# An antibody Fv against a helical patch of a bacterial cyclase

A glutamate projecting from a helix sits in the middle of this binding site, with a loop of the antibody gathered around it. It belongs to a cyclase from the Terrabacteria group, and the sequence used here may be just one domain of that protein. All structures and binding outcomes described here are computed, not measured.

Target: MATMVIRHPVVDYGSWRAVYDEVAPLRDRHGCTAERVLRDADDPETVLVLHDFPTLDGARSFAADPGLKAAMQRAGVAGPPRIEFYAE

Starting antibody Fv: VH: EVQLVESGGGLVQPGGSLRLSCAASGFTFSNYGMHWVRQATGKGLEWVSGIYKLGLILYPDSVKGRFTISRENAKNSLYLQMNSLRAGDTAVYYCARNRATGRRLIWYMDVWGQGTTVTVSS VL: DIQMTQSPSTLSASVGDRVTITCRASQSVDLALAWYQQKPGKAPKLLIYKASSLHSGVPSRFSGSGSGTEFTLTISSLQPDDFATYYCKQQKVGVTFGQGTKVEIK

Numbering runs sequentially along each chain and follows no antibody scheme. Residues called heavy or light belong to the antibody.

The glutamate is target Glu22. In the starting model it takes hydrogen bonds from the backbone of heavy Lys53, Leu54, Gly55 and Leu56 in CDR-H2, while the backbone of heavy Leu54 and Gly55 also bonds to target Arg74. From CDR-H3, heavy Leu105 rests on target Asp21 and heavy Trp107 on target Glu22. Farther along, light Lys92 forms a salt bridge with target Asp28, and light Val93 lies against target Asp28 and Arg29. Each mutant is made from the best design so far and compared with it.

## Heavy Leu54→Ile and heavy Gly55→Glu

Heavy Leu54→Ile with heavy Gly55→Glu is predicted to be severely damaging. The original leucine lies across target Ala18, Val19 and Glu22, and both positions make backbone hydrogen bonds to target Glu22 and Arg74. The mutant cannot be placed reliably on the target, so there are no new contacts to read. Isoleucine branches close to the backbone and glutamate lacks glycine's conformational freedom, so either could distort the turn. The starting design stays.

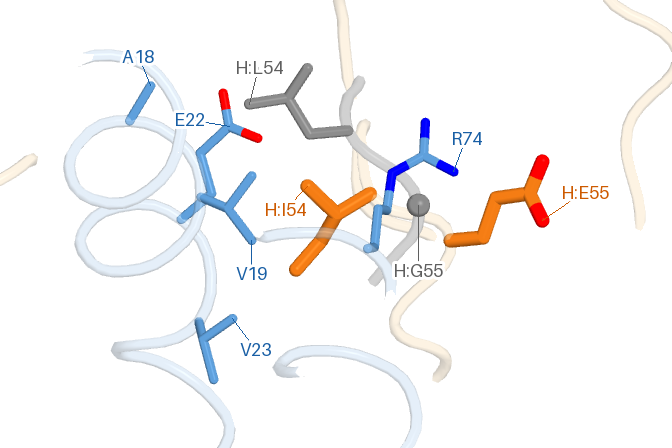
Heavy Leu54→Ile and Gly55→Glu beside target Ala18, Val19, Glu22 and Arg74, with old side chains in gray, new ones in orange and target residues in blue. Throughout, dashed lines are the polar contacts of just the one model drawn; only those that persist from model to model count as bonds in the text.

## Heavy Leu56→Phe and heavy Tyr59→Thr

The mutant carrying heavy Leu56→Phe and heavy Tyr59→Thr is expected to be a much weaker binder. Heavy Leu56 normally fits against target Glu22 and Pro25, and the backbone of heavy Tyr59 bonds to target Arg29. No dependable bound arrangement emerges after the change. A rigid ring may fit the leucine's space poorly, or threonine may shift the strand that meets the arginine.

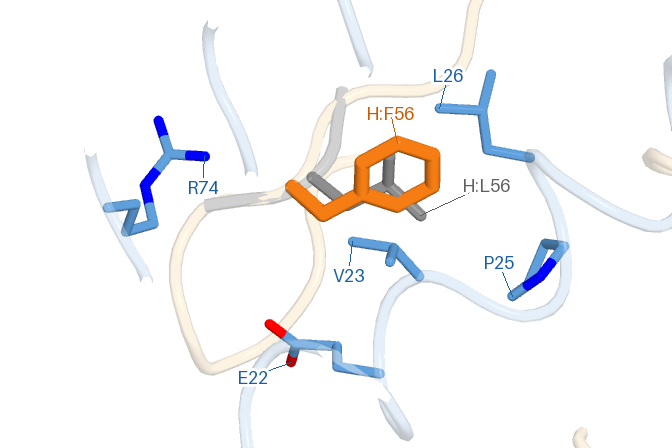
Heavy Leu56→Phe near target Glu22, Val23, Pro25 and Leu26.

## Heavy Leu56→Ile and heavy Leu105→Phe

For heavy Leu56→Ile with heavy Leu105→Phe, the predicted effect is strongly negative. These leucines come from different loops, heavy Leu56 to meet target Glu22 and Pro25, and heavy Leu105 to meet target Asp21. Both replacements are hydrophobic, yet the mutant's position becomes uncertain. That suggests shape matters at one or both sites, beyond simply being nonpolar.

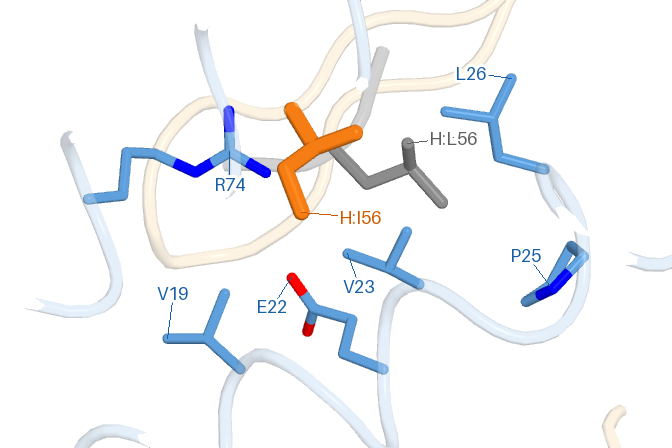
Heavy Leu56→Ile, laid onto the earlier design's pose, with target Val19, Glu22, Pro25 and Leu26.

## Heavy Tyr52→His and heavy Leu54→Lys

Together, heavy Tyr52→His and heavy Leu54→Lys are predicted to diminish binding sharply. The tyrosine lies against target Glu22 and Pro25, while the leucine covers the small nonpolar patch at target Ala18 and Val19. Histidine offers a smaller, more polar ring, and lysine brings a charge to that patch. Poorer packing is a reasonable inference, although the mutant gives no trustworthy complex to inspect.

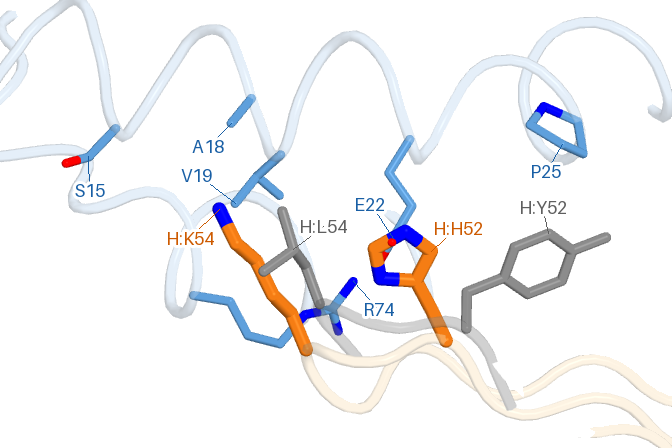
Heavy Leu54→Lys and Tyr52→His, superimposed on the earlier design's pose, with target Ala18, Val19, Glu22 and Pro25.

## Heavy Leu56→Phe and heavy Leu105→Phe

Combining heavy Leu56→Phe with heavy Leu105→Phe is predicted to be very damaging. Aromatic rings now replace the leucines that meet target Asp21, Glu22 and Pro25, and the antibody finds no convincing seat. The extra bulk may hold the loops away from the helix. Both mutations have appeared before, but always with a partner, so neither can be blamed alone.

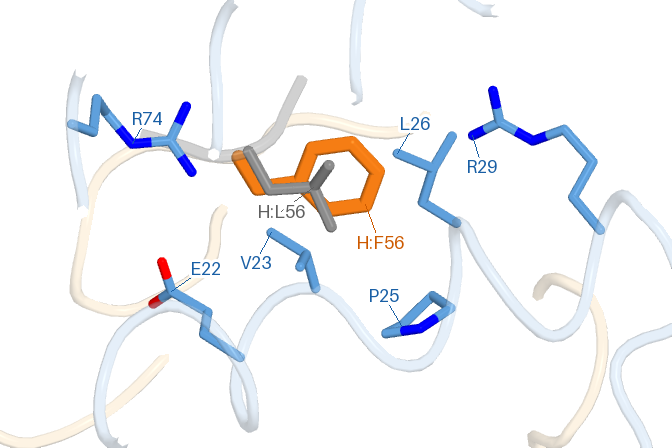
Heavy Leu56→Phe with target Glu22, Pro25, Leu26 and Arg29.

## Heavy Lys53→Ala and heavy Leu58→Ile

Heavy Lys53→Ala plus heavy Leu58→Ile is expected to give a far weaker binder. The lysine bonds to target Glu22 through its backbone, which alanine also has, and the leucine only grazes target Pro25, Leu26 and Arg29. These contacts do not readily explain why the mutant loses a well-defined placement. Removing a positive charge near an acidic surface might contribute, as might a change in loop shape.

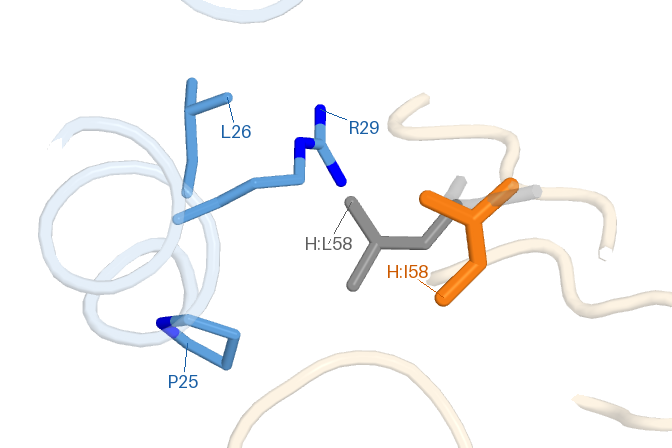
Heavy Leu58→Ile beside target Pro25, Leu26 and Arg29.

## Heavy Leu54→Phe and heavy Tyr59→His

With heavy Leu54→Phe and heavy Tyr59→His, the predicted effect is large and negative. The mutations fall at opposite ends of the CDR-H2 footprint, one over target Ala18 and Val19 and the other at the backbone bond to target Arg29. The new contacts are too uncertain to describe. Phenylalanine may not reproduce the leucine's fit, and histidine may support the strand differently from tyrosine.

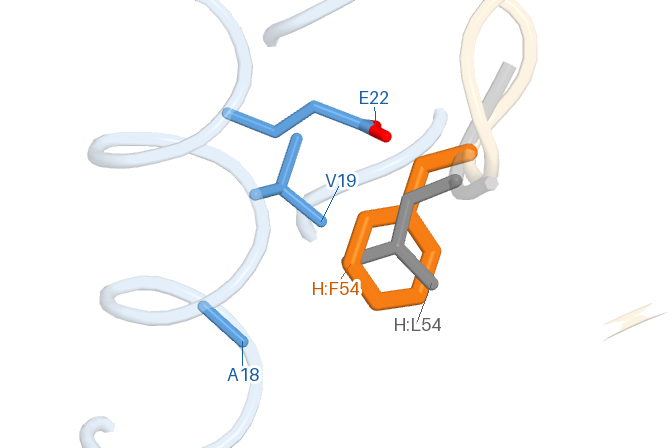
Heavy Leu54→Phe next to target Ala18, Val19 and Glu22.

## Heavy Lys53→Asp and heavy Leu58→Pro

Introducing heavy Lys53→Asp and heavy Leu58→Pro is predicted to diminish binding greatly. Aspartate puts a negative charge on a residue whose backbone bonds to target Glu22, itself negative. Proline replaces a leucine at the fringe of target Pro25, Leu26 and Arg29, and it removes a backbone NH. Either could unsettle CDR-H2, which would fit the absence of a reliable bound model.

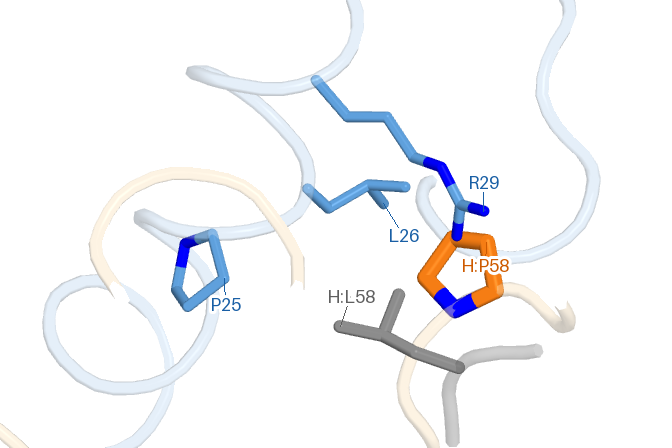
Heavy Leu58→Pro, overlaid on the earlier design's pose, with target Pro25, Leu26 and Arg29.

## Heavy Tyr52→Phe and heavy Gly55→Pro

The pair heavy Tyr52→Phe and heavy Gly55→Pro is predicted to be highly damaging. Phenylalanine keeps an aromatic ring at the position facing target Glu22 and Pro25. Proline, however, cannot donate a backbone hydrogen bond to target Glu22 as glycine can, and it restricts the turn. It is the likelier culprit on chemical grounds, but the mutant has no settled pose and the two effects are not separated.

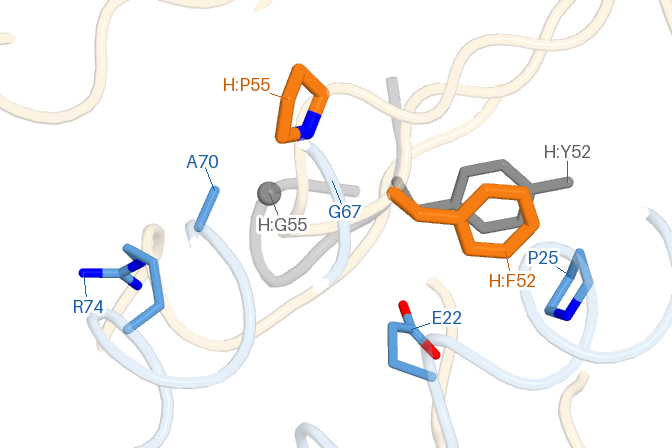
Heavy Tyr52→Phe and Gly55→Pro with target Glu22, Pro25, Ala70 and Arg74.

## Heavy Leu54→Gln and heavy Leu105→Gln

An antibody with heavy Leu54→Gln and heavy Leu105→Gln is expected to be a much weaker binder. Between them, the leucines cover target Ala18, Val19, Asp21 and Glu22. Glutamine is similar in size, but its amide is costly to bury without a hydrogen-bond partner. That may be why no clear docking survives. The starting design is still the best design so far.

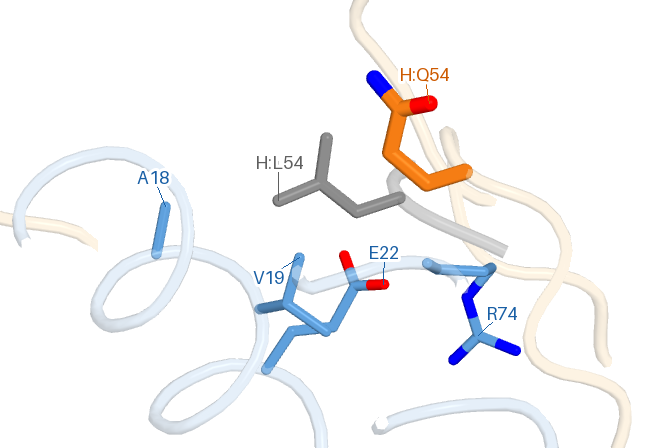
Heavy Leu54→Gln, placed on the earlier design's pose, with target Ala18, Val19, Glu22 and Arg74.

## Heavy Thr101→Val and heavy Met109→Phe

Heavy Thr101→Val with heavy Met109→Phe is predicted to boost binding. Neither CDR-H3 position has a persistent contact with the target, before or after. The gain in contact appears at nearby heavy Trp107, which now reaches target Pro25 as well as Glu22. Exchanging a hydroxyl for a methyl and a flexible chain for a ring may alter the loop's internal packing and present the tryptophan better. Neither mutation can take the credit alone, and both are carried forward.

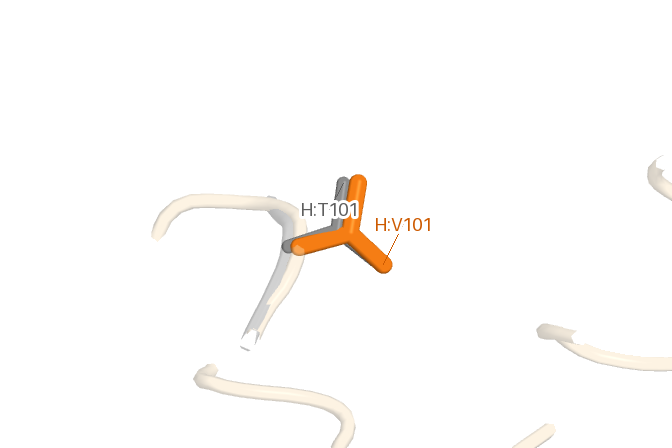
Heavy Thr101→Val, with no target residue close enough to be drawn.

## Heavy Tyr52→Phe and heavy Leu58→Pro

On this new background, heavy Tyr52→Phe and heavy Leu58→Pro have a strongly negative predicted effect. In the best design so far, the tyrosine leans on target Glu22 and the leucine just brushes target Pro25, Leu26 and Arg29. The mutant cannot be positioned with confidence. Proline may disrupt the strand, though the missing hydroxyl could matter too, since both mutants with phenylalanine at heavy position 52 also contain a new proline.

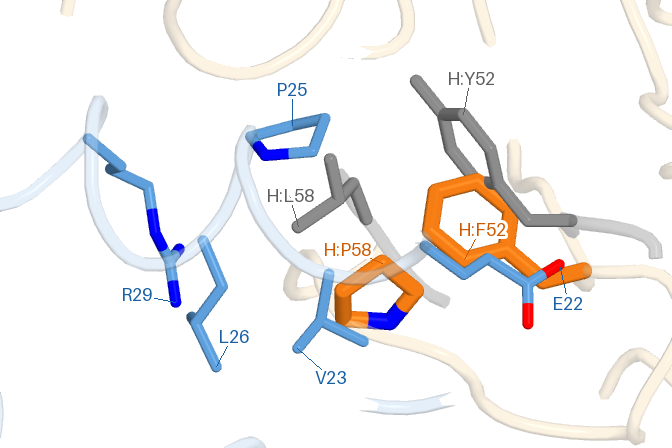
Heavy Tyr52→Phe and Leu58→Pro near target Glu22, Pro25, Leu26 and Arg29.

## Heavy Gly55→Asp and heavy Trp107→Arg

Heavy Gly55→Asp together with heavy Trp107→Arg is predicted to be severely damaging. Here the new contacts can be read, and they look attractive. Where the glycine makes backbone bonds to target Glu22 and Arg74, the aspartate forms a salt bridge with target Arg74. Heavy Arg107 keeps the tryptophan's contact with target Pro25, forms a salt bridge with target Glu22 and bonds to that residue's backbone. Elsewhere, heavy Leu58 settles on target Pro25, heavy Leu105 reaches target Glu22, and light Asp1 pairs with target Arg29.

The losses fall in CDR-H2. Heavy Tyr52 comes off target Glu22, heavy Lys53 loses its backbone bond to the same glutamate, and heavy Leu54 leaves target Ala18. The likely lesson is that new charge pairs, which must shed water to form, do not repay a loosened grip on the helix. Neither mutation is kept.

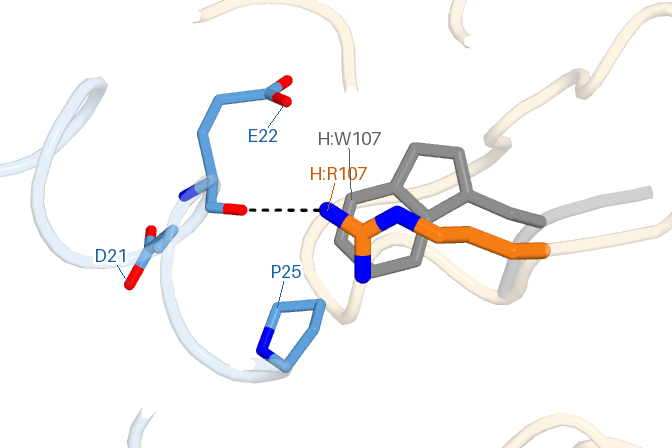
Heavy Trp107→Arg beside target Asp21, Glu22 and Pro25.

## Heavy Tyr32→Phe and light Ala32→Gln

The combination of heavy Tyr32→Phe and light Ala32→Gln is predicted to be advantageous. These positions, in CDR-H1 and CDR-L1, make no lasting contact with the target in either form. Light Lys92 even loses its salt bridge with target Asp28, although it still lies against that residue. The contacts do not explain the improvement, which may come indirectly through support of neighbouring loops. Both mutations join the best design so far.

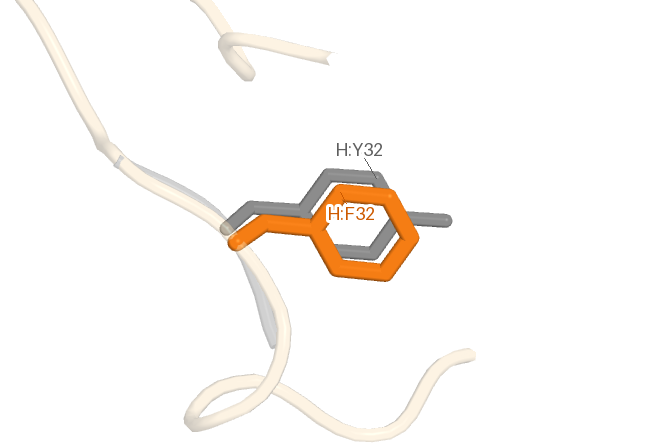
Heavy Tyr32→Phe, with no target residue near enough to appear.

## Heavy Tyr108→Phe and light Leu33→Val

Heavy Tyr108→Phe with light Leu33→Val is predicted to be tolerated, leaving binding about the same. One removes a hydroxyl in CDR-H3 and the other shortens a hydrophobic side chain in CDR-L1. Neither position engages the target consistently before or after, which fits a neutral result. The pair is not carried forward.

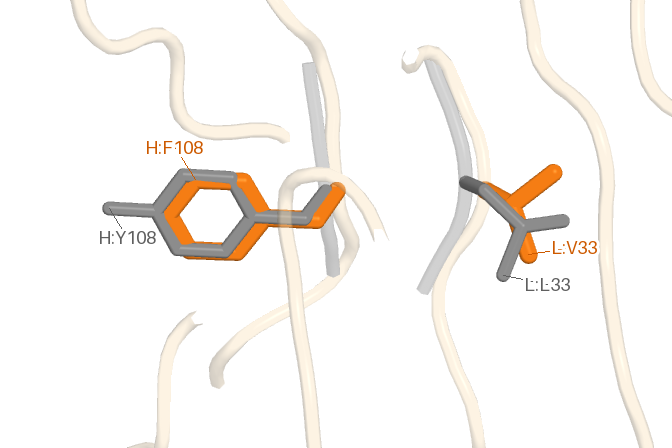
Heavy Tyr108→Phe and light Leu33→Val, with no target residue within drawing range.

## Heavy Leu56→Tyr and light Gly94→Glu

The mutant with heavy Leu56→Tyr and light Gly94→Glu is expected to be a far weaker binder. The leucine bonds to target Glu22 through its backbone and nestles against target Glu22 and Pro25, whereas the glycine has no regular target contact. No reliable complex results. As with the other replacements at heavy position 56, a shape mismatch is plausible, but glutamate could also disturb CDR-L3 next to light Val93.

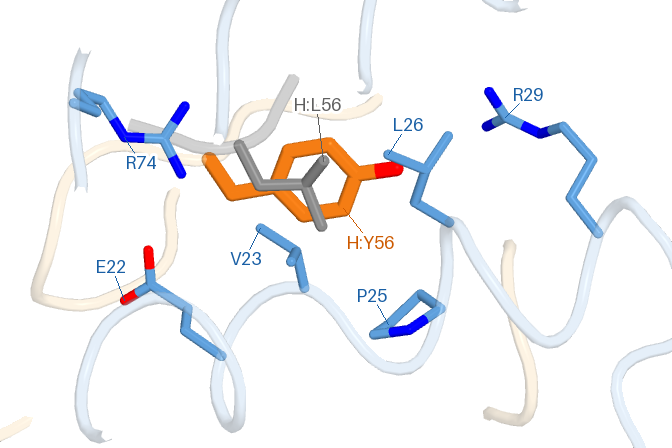
Heavy Leu56→Tyr with target Glu22, Val23, Pro25 and Leu26.

## Heavy Tyr52→Ser and heavy Leu105→Arg

Heavy Tyr52→Ser and heavy Leu105→Arg are predicted to diminish binding steeply. In the best design so far, both original residues touch target Glu22, and the leucine also covers target Asp21. Arginine might seem a natural partner for these acids, but the mutant has no well-defined pose. Serine gives up the ring and arginine the compact nonpolar tip, so lost packing may outweigh any charge attraction.

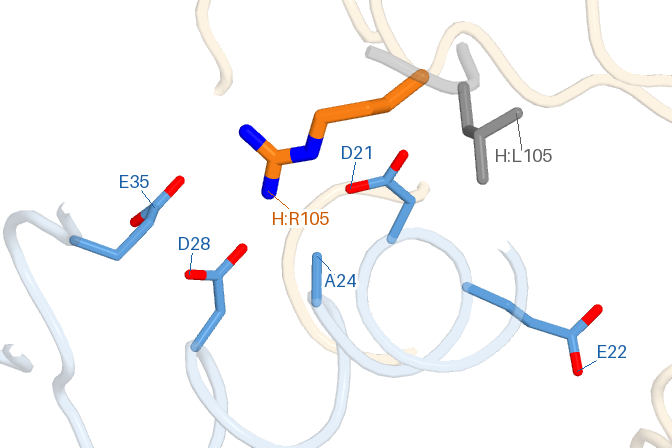
Heavy Leu105→Arg, laid onto the earlier design's pose, with target Asp21, Glu22, Asp28 and Glu35.

## Heavy Gly55→Asp and heavy Leu105→Ser

For heavy Gly55→Asp with heavy Leu105→Ser, the predicted effect is strongly negative. Aspartate adds a side chain and a like charge where the glycine's backbone bonds to target Glu22. Serine is probably too short to cover target Asp21 and Glu22 as the leucine does. The mutant's placement is too uncertain to test either idea, and the best design so far stands.

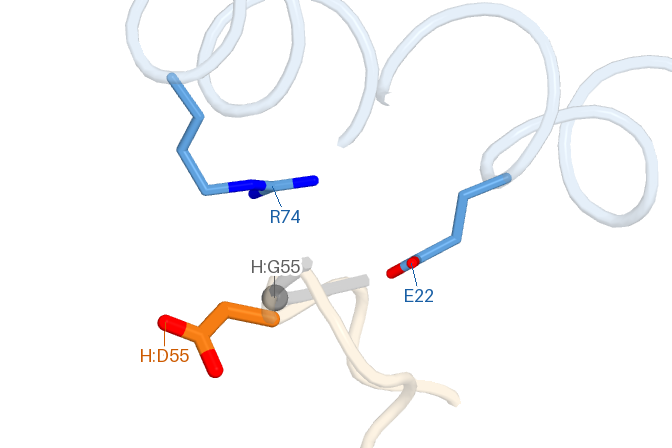
Heavy Gly55→Asp beside target Glu22 and Arg74.

## The final design

The overall best design carries heavy Tyr32→Phe, heavy Thr101→Val, heavy Met109→Phe and light Ala32→Gln.

Final sequence: VH: EVQLVESGGGLVQPGGSLRLSCAASGFTFSNFGMHWVRQATGKGLEWVSGIYKLGLILYPDSVKGRFTISRENAKNSLYLQMNSLRAGDTAVYYCARNRAVGRRLIWYFDVWGQGTTVTVSS VL: DIQMTQSPSTLSASVGDRVTITCRASQSVDLQLAWYQQKPGKAPKLLIYKASSLHSGVPSRFSGSGSGTEFTLTISSLQPDDFATYYCKQQKVGVTFGQGTKVEIK

It is expected to be a much stronger binder than the starting design, although its modelled interface is only moderately confident. None of the mutated residues contacts the target steadily. One possible liability is heavy Lys64 in the framework, which lies near the like charge of target Arg29.

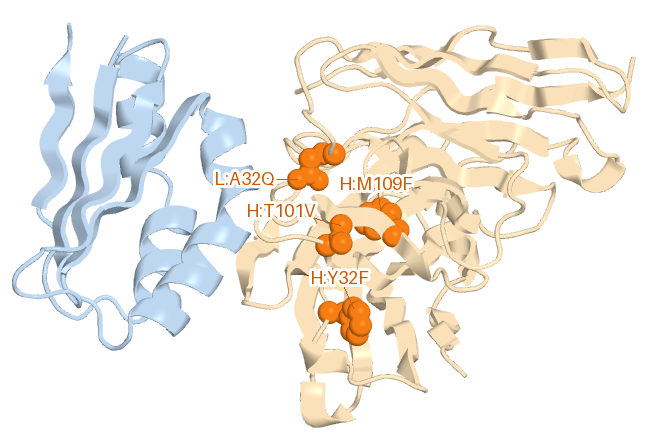
The whole final complex, with the target in pale blue, the antibody in pale orange and the side chains that differ from the start as orange spheres.

## What this target wants from a binder

The predictions favor a loop that holds target Glu22 with its backbone, here heavy positions 53 to 56, surrounded by aromatic and aliphatic side chains. They favor keeping lysine at heavy 53 and flexible glycine at heavy 55, with leucine at heavy 54 over target Ala18 and Val19 and leucine at heavy 56 against target Pro25. Heavy Tyr52, Leu105 and Trp107 complete the packing around target Asp21, Glu22 and Pro25. At the edge, the backbone of heavy Tyr59 meets target Arg29, and light Lys92 and Val93 cover the stretch at target Asp28 and Arg29, where the lysine's salt bridge appears dispensable.

The predictions argue against putting proline or acidic residues into CDR-H2, reshaping its leucines or heavy Leu105 even conservatively, and trading packing for salt bridges. Because every mutation comes in a pair, these preferences at single positions remain inferences. What the predictions favor is leaving the contacting residues intact and adjusting the positions around them, in CDR-H3 and the first CDR of each chain.